Designing a nanobody against Oxidation resistance protein 1

A phenylalanine on a strand of the target is the landmark of this site, ringed by side chains from the starting nanobody's framework and all three CDR loops. The target is Oxidation resistance protein 1 from Otomorpha, possibly just one domain of it. Every structure and binding outcome here is computed, not measured.

Target sequence: MADHDCCTLVIIRDNHEQVFGAFCTAPLKISSLYYGTGQSFLYSFAPHLEVYKWTFTNSYFIKGSKEYLAFGGGGGHFGLWLCGDLNRGRSQKCETFNNDLLSFTEDFFIDAVEVWALV

Starting nanobody: QVQLQESGGGLVQPGGSLTLSCAASGYTYREAITGWFRQAPGKENEGVAAIMFRDGSTTYADSVKGRFTISRDNAKDTVYLRMNSLKPEDTAIYYCASLGYDSQDEPYTIYWGQGTQVTVSS

Predicted structure:
Amino acid sequence: MADHDCCTLVIIRDNHEQVFGAFCTAPLKISSLYYGTGQSFLYSFAPHLEVYKWTFTNSYFIKGSKEYLAFGGGGGHFGLWLCGDLNRGRSQKCETFNNDLLSFTEDFFIDAVEVWALV
Amino acid sequence: QVQLQESGGGLVQPGGSLTLSCAASGYTYREAITGWFRQAPGKENEGVAAIMFRDGSTTYADSVKGRFTISRDNAKDTVYLRMNSLKPEDTAIYYCASLGYDSQDEPYTIYWGQGTQVTVSS
């Protein structure tokens, strides 16, 4: 625990072969409260490259449990939501990042997930 | 500093082939994703192909599936785009881009190359 105070990069390739994800300014953890900082962002990389940065509207960066992991919030929407088993996810426009849908559809199946921890 | 340099562009006849290279240097930590993007005159930039570093998985634009192949040579820190069956509509400046990390004082960010011209003349 004490040797891990780095950022986390999450990379997803979905069933439509799109690549997108989130950058978090904290190690991923189970927390019923939001955590992370405004240096967190959502991104799409393929087919369209876009970075969705903090809107300063709220501080709802990251939260999750064993049942899910979510990035960005507000208005009842998560910018990126991943089921705990990592089989599927959802993306909606959220207040934190004012993002477009990260996938072609709100709901998607996950083909691959990578999590990179930096120290 | 992270630097990306494309090479391999040129003039080719329809049906021909080219291989583009994107050589990377300066990463403190390996890039997570590298992709190829292209911009034709008067058109918006569009993604062509991407490869994820750790598991090697790839994705392609529908317009190039079956014709283009992205690959990576880890020993050379180089990503390739092999383009076969080229068509006039493939004419564009091709850019590589990566989601990578420079340990100076930046978190993950996007790095772009300067581009290489591909012209497919009819």
């Amino acid at each position: 625990m004490a040797d891990h105070d780095c950022c986390t990069l999450v990379i997803i390739r979905d069933n439509h072969e799109q690549v997108f994800g989130a950058f978090c300014t904290a190690p991923l953890k189970i927390s019923s409260l939001y955590y992370g900082t405004g240096q967190s962002f959502l991104y799409s990389f393929a087919p369209h490259l876009e970075v969705y940065k903090w809107t300063f509207t709220n501080s709802y960066f990251i939260k999750g449990s064993k049942e899910y992991l979510a990035f960005g919030g507000g208005g009842g929407h998560f910018g990126l939501w991943l089921c705990g088993d990592l089989n599927r996810g959802r993306s909606q426009k959220c207040e934190t990042f004012n993002n477009d849908l990260l996938s072609f559809t709100e709901d998607f199946f996950i083909d691959a997930v990578e999590v990179w921890a930096l120290v | 500093q992270v630097q990306l340099q494309e090479s391999g562009g040129g003039l080719v006849q329809p049906g021909g082939s080219l291989t583009l290279s994107c050589a990377a240097s300066g990463y403190t930590y390996r890039e997570a994703i590298t992709g190829w993007f292209r911009q034709a005159p008067g058109k918006e930039n569009e993604g062509v192909a991407a490869i994820m570093f750790r598991d090697g998985s790839t994705t392609y634009a529908d317009s190039v599936k079956g014709r283009f192949t992205i690959s990576r040579d880890n020993a050379k820190d180089t990503v390739y785009l092999r383009m076969n069956s080229l068509k006039p509509e493939d004419t564009a400046i091709y850019y590589c881009a990566s989601l990578g990390y420079d340990s100076q004082d930046e978190p993950y960010t996007i790095y772009w190359g300067q581009g290489t011209q591909v012209t497919v003349s009819s």

That phenylalanine is target F45. Numbering runs sequentially along each chain, with no antibody scheme. Every edit is to the binder, and each variant is built on the running best, initially the starting design.

1. In CDR3, Y108 rests against target L9, F23 and L118. With budget only for variants that improve binding, does Y108N qualify? Prediction: it doesn't; binding goes down. The asparagine leaves those residues for target K53, and binder I33 and I110 lose some hydrophobic contact. A polar amide probably suits this oily patch poorly. The starting design stays.

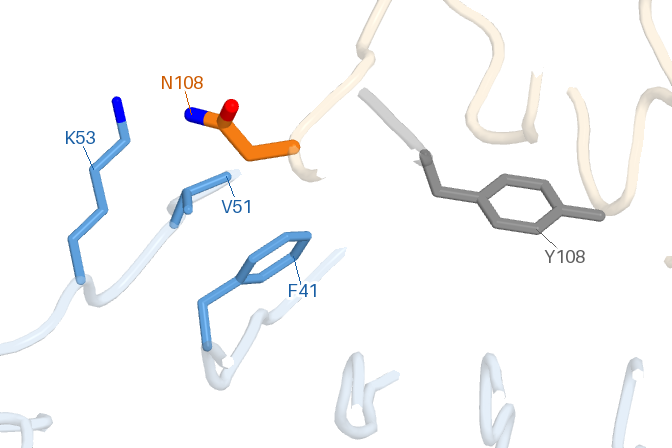
Y108N near target F41, V51 and K53, with the old binder laid onto the new pose, the old side chain gray, the new one orange and target residues blue. In every panel, a dashed line is a polar contact in that particular model; a bond that most other predictions lack is treated as absent in the text.

2. I33 in CDR1 touches target I11 and F45, while L99 in CDR3 touches target L9, Y43 and F45. Does I33L/L99R make the binder stick better? Prediction: no, it makes binding far worse. The variant has no reliable placement on the target, so its contacts cannot be read. Burying arginine's charge among hydrophobic residues is the likelier cause, though the edits come together. Neither is kept.

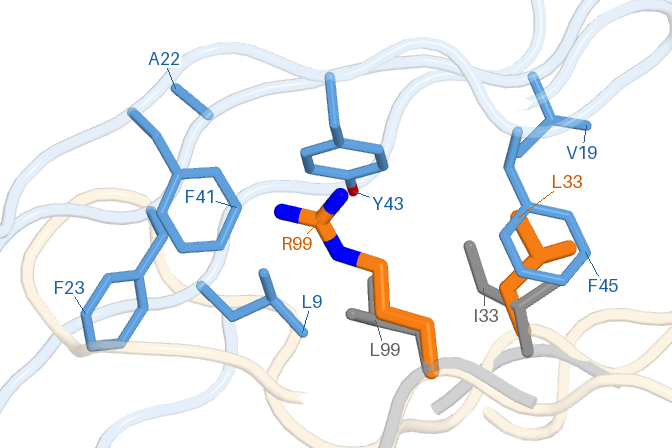
I33L/L99R laid onto the earlier design's pose, near target L9, V19, Y43 and F45.

3. D55 in CDR2 sits close to the like charge of target E114, and S103 in CDR3 has no lasting contact. Would D55S/S103R be expected to raise or lower binding? Prediction: raise it, most likely. S55 hydrogen-bonds to E114 through both side chain and backbone, while R103 finds no regular partner. Trading repulsion for hydrogen bonds plausibly explains the gain, although D55S is not tested alone. Both edits enter the running best.

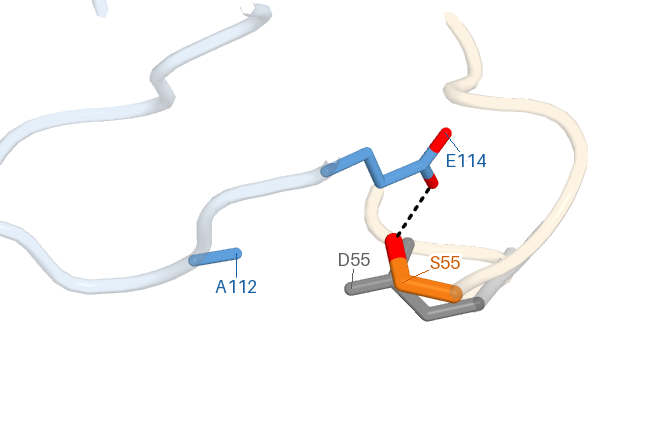
D55S beside target A112 and E114.

4. Binder E31 grazes target W116, A50 lies against target F45, and S57 brushes target R13 and A112. Is E31K/A50G/S57F a stronger binder than the running best, or a weaker one? Prediction: a weaker one. F57 settles against R13 and A112 and K31 remains marginal, but G50 loses F45. Removing that methyl group may leave a gap and loosen CDR2, though any of the edits could contribute. All are dropped.

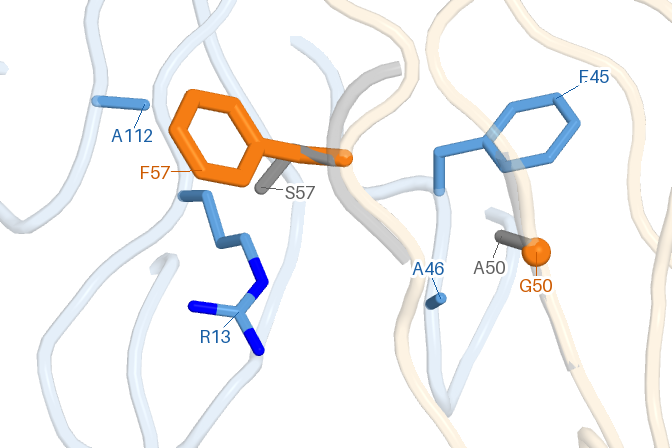
S57F and A50G with target R13, F45, A46 and A112.

5. Return to binder Y108, which lies against target L9, F23 and L118. Does Y108A earn a place in a budget reserved for improvements? Prediction: it does; binding goes up. Alanine keeps only F23, so the amount of contact does not explain the gain. Perhaps the ring crowds the interface, and a small nonpolar group relieves this without asparagine's polarity. Y108A is carried forward.

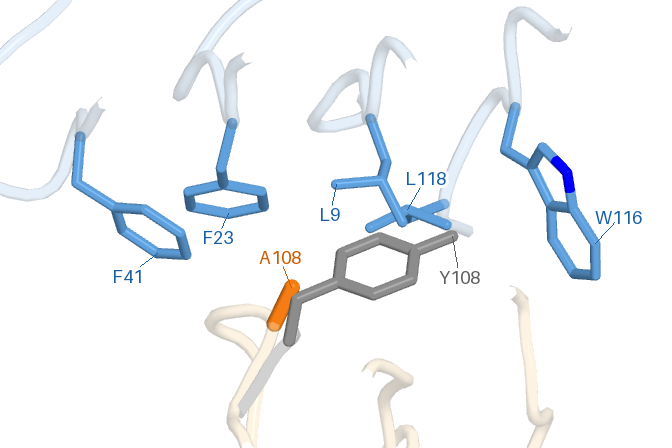
Y108A among target L9, F23, W116 and L118.

6. R54 in CDR2 lies along target E114 and W116, hydrogen-bonding to E114 through its own backbone and also to the backbone of target V115. Does R54P improve the binder's hold? Prediction: no, it makes binding worse. Only the W116 contact survives, and binder S55 sits less snugly against E114. Proline has neither a backbone NH nor a polar side chain, which probably explains the loss. R54 stays.

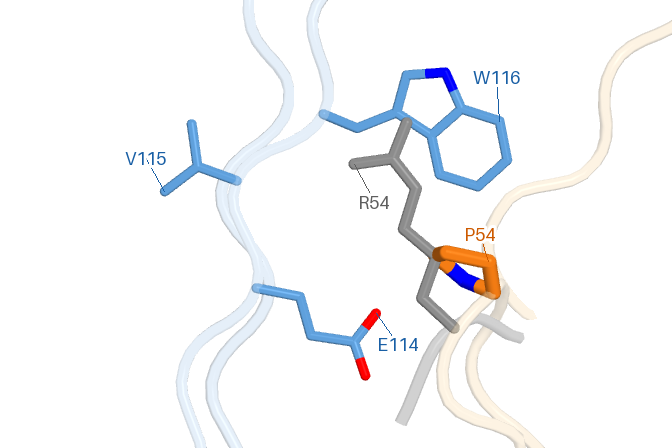
R54P beside target E114, V115 and W116.

7. T58 in CDR2 skims target R13, and binder L99 meets target L9, Y43 and F45. Should we expect T58A/L99I to raise or lower binding? Prediction: lower it, most likely. Both positions keep their partners, and the only listed change is looser packing of binder S55 against target E114. The contacts offer little explanation and single out neither edit. The running best stands.

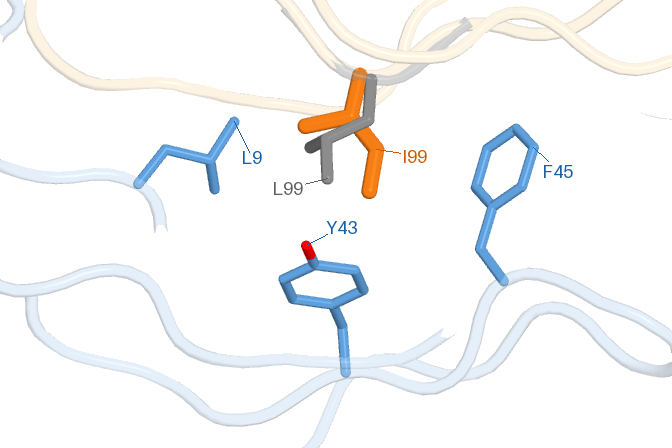
L99I against target L9, Y43 and F45.

8. In CDR1, A32 touches target W116 and T34 just reaches target F45. Which describes A32P/T34S better, stronger or weaker? Prediction: a stronger binder. P32 keeps W116 and adds target L9, binder Y101 gains W116, and S34 stays peripheral. Proline's ring may fill hydrophobic space while steadying the loop, but a contribution from T34S cannot be excluded. The pair joins the running best.

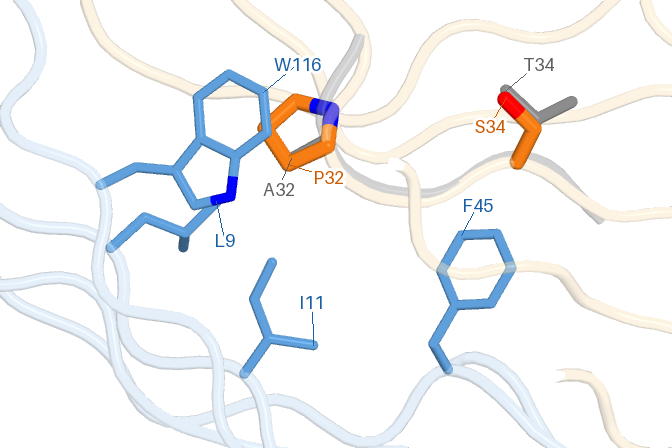
A32P/T34S with target L9, I11, F45 and W116.

9. A97, at the base of CDR3, makes only glancing contact with target F45 and L49. If only improvements get funded, does A97L qualify? Prediction: it doesn't; binding falls steeply. Leucine now presses on both residues, while binder I110 loses target V51. The space is probably too tight, so the extra bulk disturbs the surrounding fit. Alanine remains.

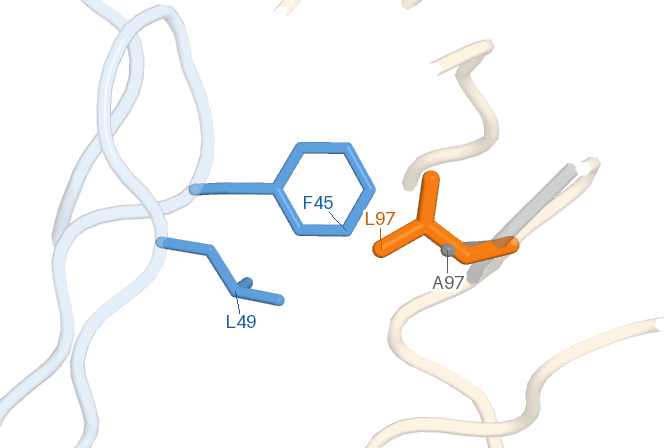
A97L facing target F45 and L49.

10. Binder I33 now touches target I11, V19, Y43 and F45, while D102 in CDR3 has no regular partner. Does I33L/D102N stick better? Prediction: no, binding stays roughly where it was. L33 keeps all but Y43, and N102 remains unengaged. Binder M52 and T59 gain target V113 and V19 respectively, while binder Y101 loses target W116, changes that may cancel. Leucine's apparent fit here points to L99R as the problem in variant 2. Neither edit is adopted.

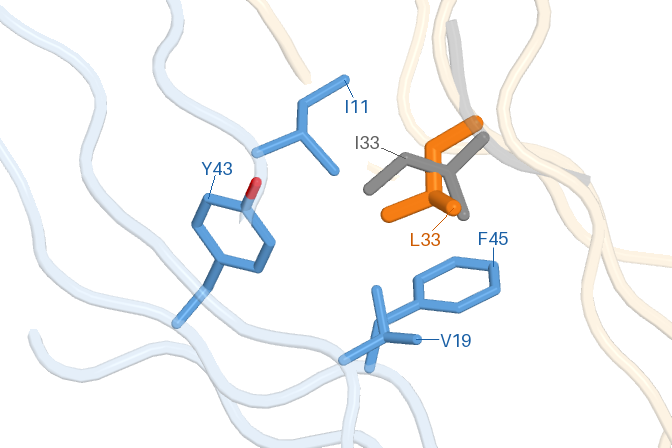
I33L among target I11, V19, Y43 and F45.

11. Binder T28 has no persistent contact, I33 meets target I11, V19, Y43 and F45, and S57 brushes target R13 and A112. Would T28N/I33L/S57V be expected to raise or lower binding? Prediction: raise it, most likely. V57 nestles against R13 and A112, L33 again gives up Y43, N28 stays unengaged, and binder R103 reaches target V119. Since I33L brought no gain in variant 10, valine's compact nonpolar contact is a plausible but unproven source. All three edits are carried forward.

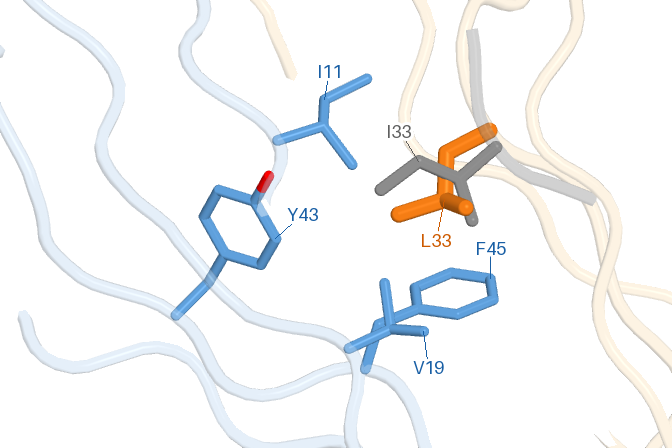
I33L in this variant, with target I11, V19, Y43 and F45.

12. Binder G35 only grazes target F45, while T59 in CDR2 touches target V19 and hydrogen-bonds to the backbone of target E17. Is G35I/T59Y stronger or weaker than the running best? Prediction: much weaker. I35 contacts target F45 and L49, but binder F37 and A50 both lose F45. Y59 lies against target E17 and A46 without the hydrogen bond. Crowding around F45, the lost bond or both could be responsible. The pair is discarded.

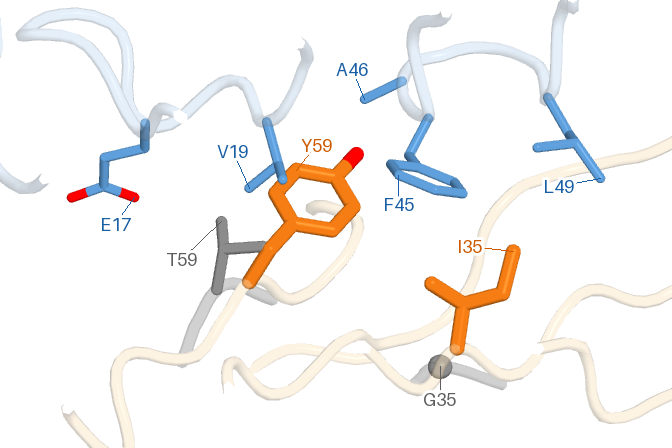
T59Y and G35I with target E17, V19, F45, A46 and L49.

13. Binder L33 touches target I11, V19 and F45, F53 leans on target W116, and R103 meets target V119. Does L33F/F53V/R103K make the cut as an improvement? Prediction: it doesn't; binding drops sharply. F33 trades V19 for target Y43, V53 loses W116, and K103 scarcely reaches V119. Binder L99 also loses F45, and binder R54 its backbone bond to target E114. An oversized residue at 33 and a missing ring at 53 are both suspects. None of the edits is retained.

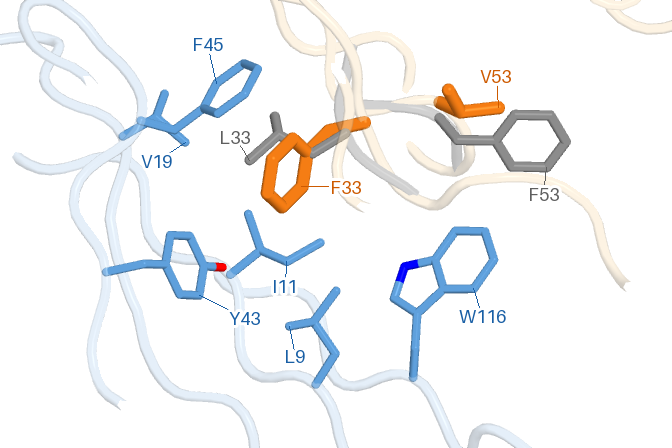
L33F and F53V near target I11, V19, Y43, F45 and W116.

14. In CDR3, E106 skims target D5, C7, F23 and L118, and I110 touches target L49 and V51. Does E106L/I110V tighten binding? Prediction: no, it stays about level. L106 only brushes target L118 and V119, and V110 keeps L49 but loses V51. These outer contacts may matter little, or the edits may offset each other. The running best is unchanged.

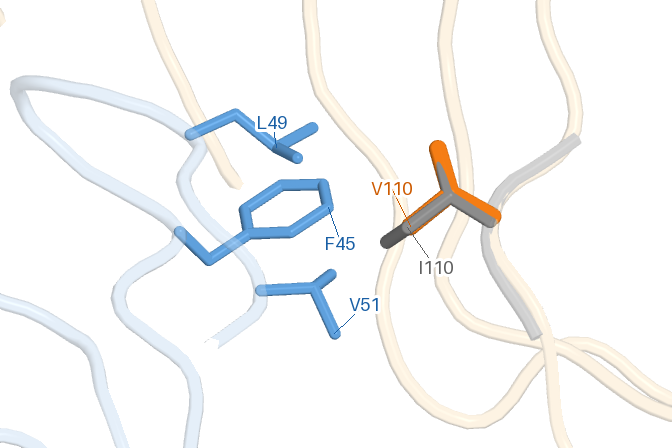
I110V near target F45, L49 and V51.

15. M52 in CDR2 lies against target I11 and E114. Is M52F expected to raise or lower binding? Prediction: neither; it likely leaves binding unchanged. The ring adds target R13 and V19, while binder R54 loses its backbone hydrogen bond to E114. The extra packing may just pay for that loss. Methionine stays.

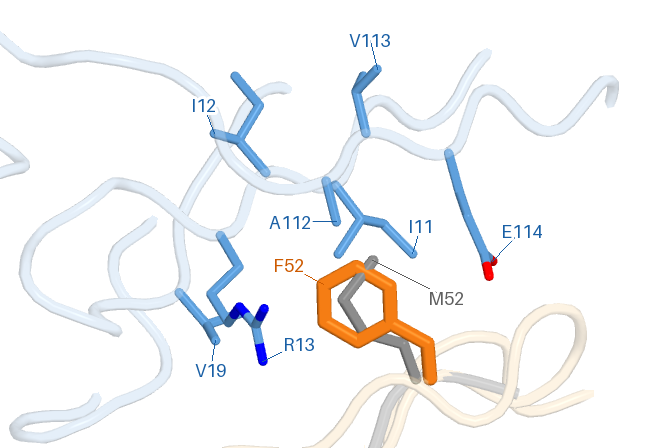
M52F with target I11, R13, V19 and E114.

16. Binder S55 hydrogen-bonds to target E114 through side chain and backbone, and S98 in CDR3 lightly touches target F45. Is S55I/S98I the stronger or the weaker binder? Prediction: the weaker one. I55 rests against E114 and keeps the backbone bond but has no hydroxyl to offer, and binder R54 loses its bond to target V115. I98 remains marginal. A thinner polar network is the likely cost, though S98I may share the blame. Both edits are left behind.

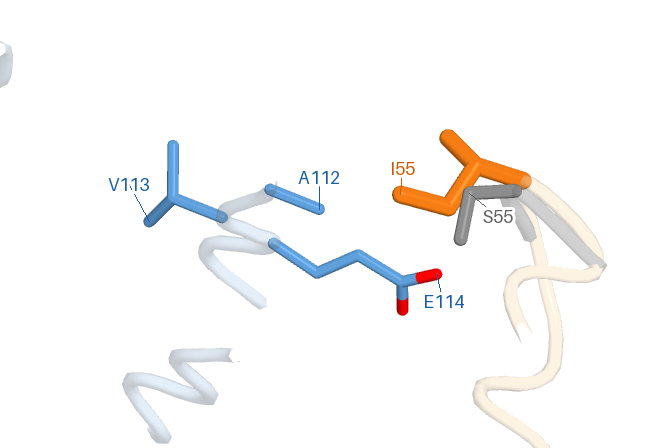
S55I beside target A112, V113 and E114.

The best design overall is variant 11, carrying T28N/A32P/I33L/T34S/D55S/S57V/S103R/Y108A. Its predicted binding is far better than that of the start, and its interface is modelled with confidence.

Final nanobody: QVQLQESGGGLVQPGGSLTLSCAASGYNYREPLSGWFRQAPGKENEGVAAIMFRSGVTTYADSVKGRFTISRDNAKDTVYLRMNSLKPEDTAIYYCASLGYDRQDEPATIYWGQGTQVTVSS

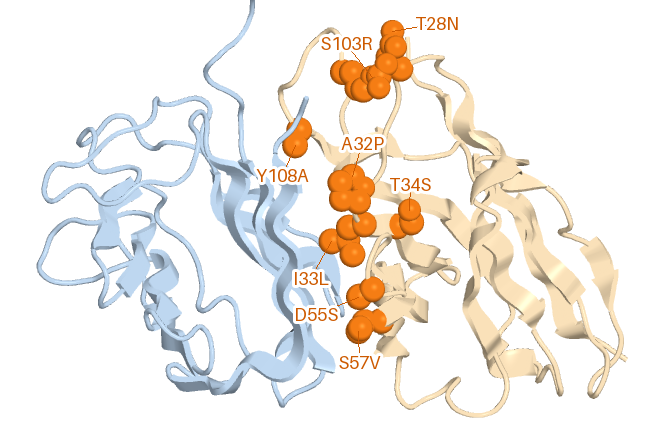
The whole final complex, with the target pale blue, the binder pale orange and the side chains that differ from the start as orange spheres.

So what does this target want? Around target F45, the predictions favor a fitted hydrophobic shell: leucine or isoleucine at binder 33, with F37, A50 and L99, and small residues at 35 and 97. Near target W116 they favor binder P32 and F53. On the outer surface they favor alanine at binder 108 against target F23, and valine at 57 against target R13 and A112, while 52 accepts methionine or phenylalanine.

At the polar edge, the predictions favor hydrogen-bond donors, with binder R54 and S55 facing target E114 and V115, and binder T59 reaching the backbone of target E17. The salt bridge from binder K65 to target E17 and the backbone bond from binder G47 to target P47 appear in both the starting and final models, but go untested.

The predictions argue against an acid beside target E114, proline at binder 54, a charge at 99, asparagine at 108 and added bulk close to target F45. Many of these preferences come from combined edits and remain inferences. Across the series, good fit and matched chemistry appear to matter more than extra contact.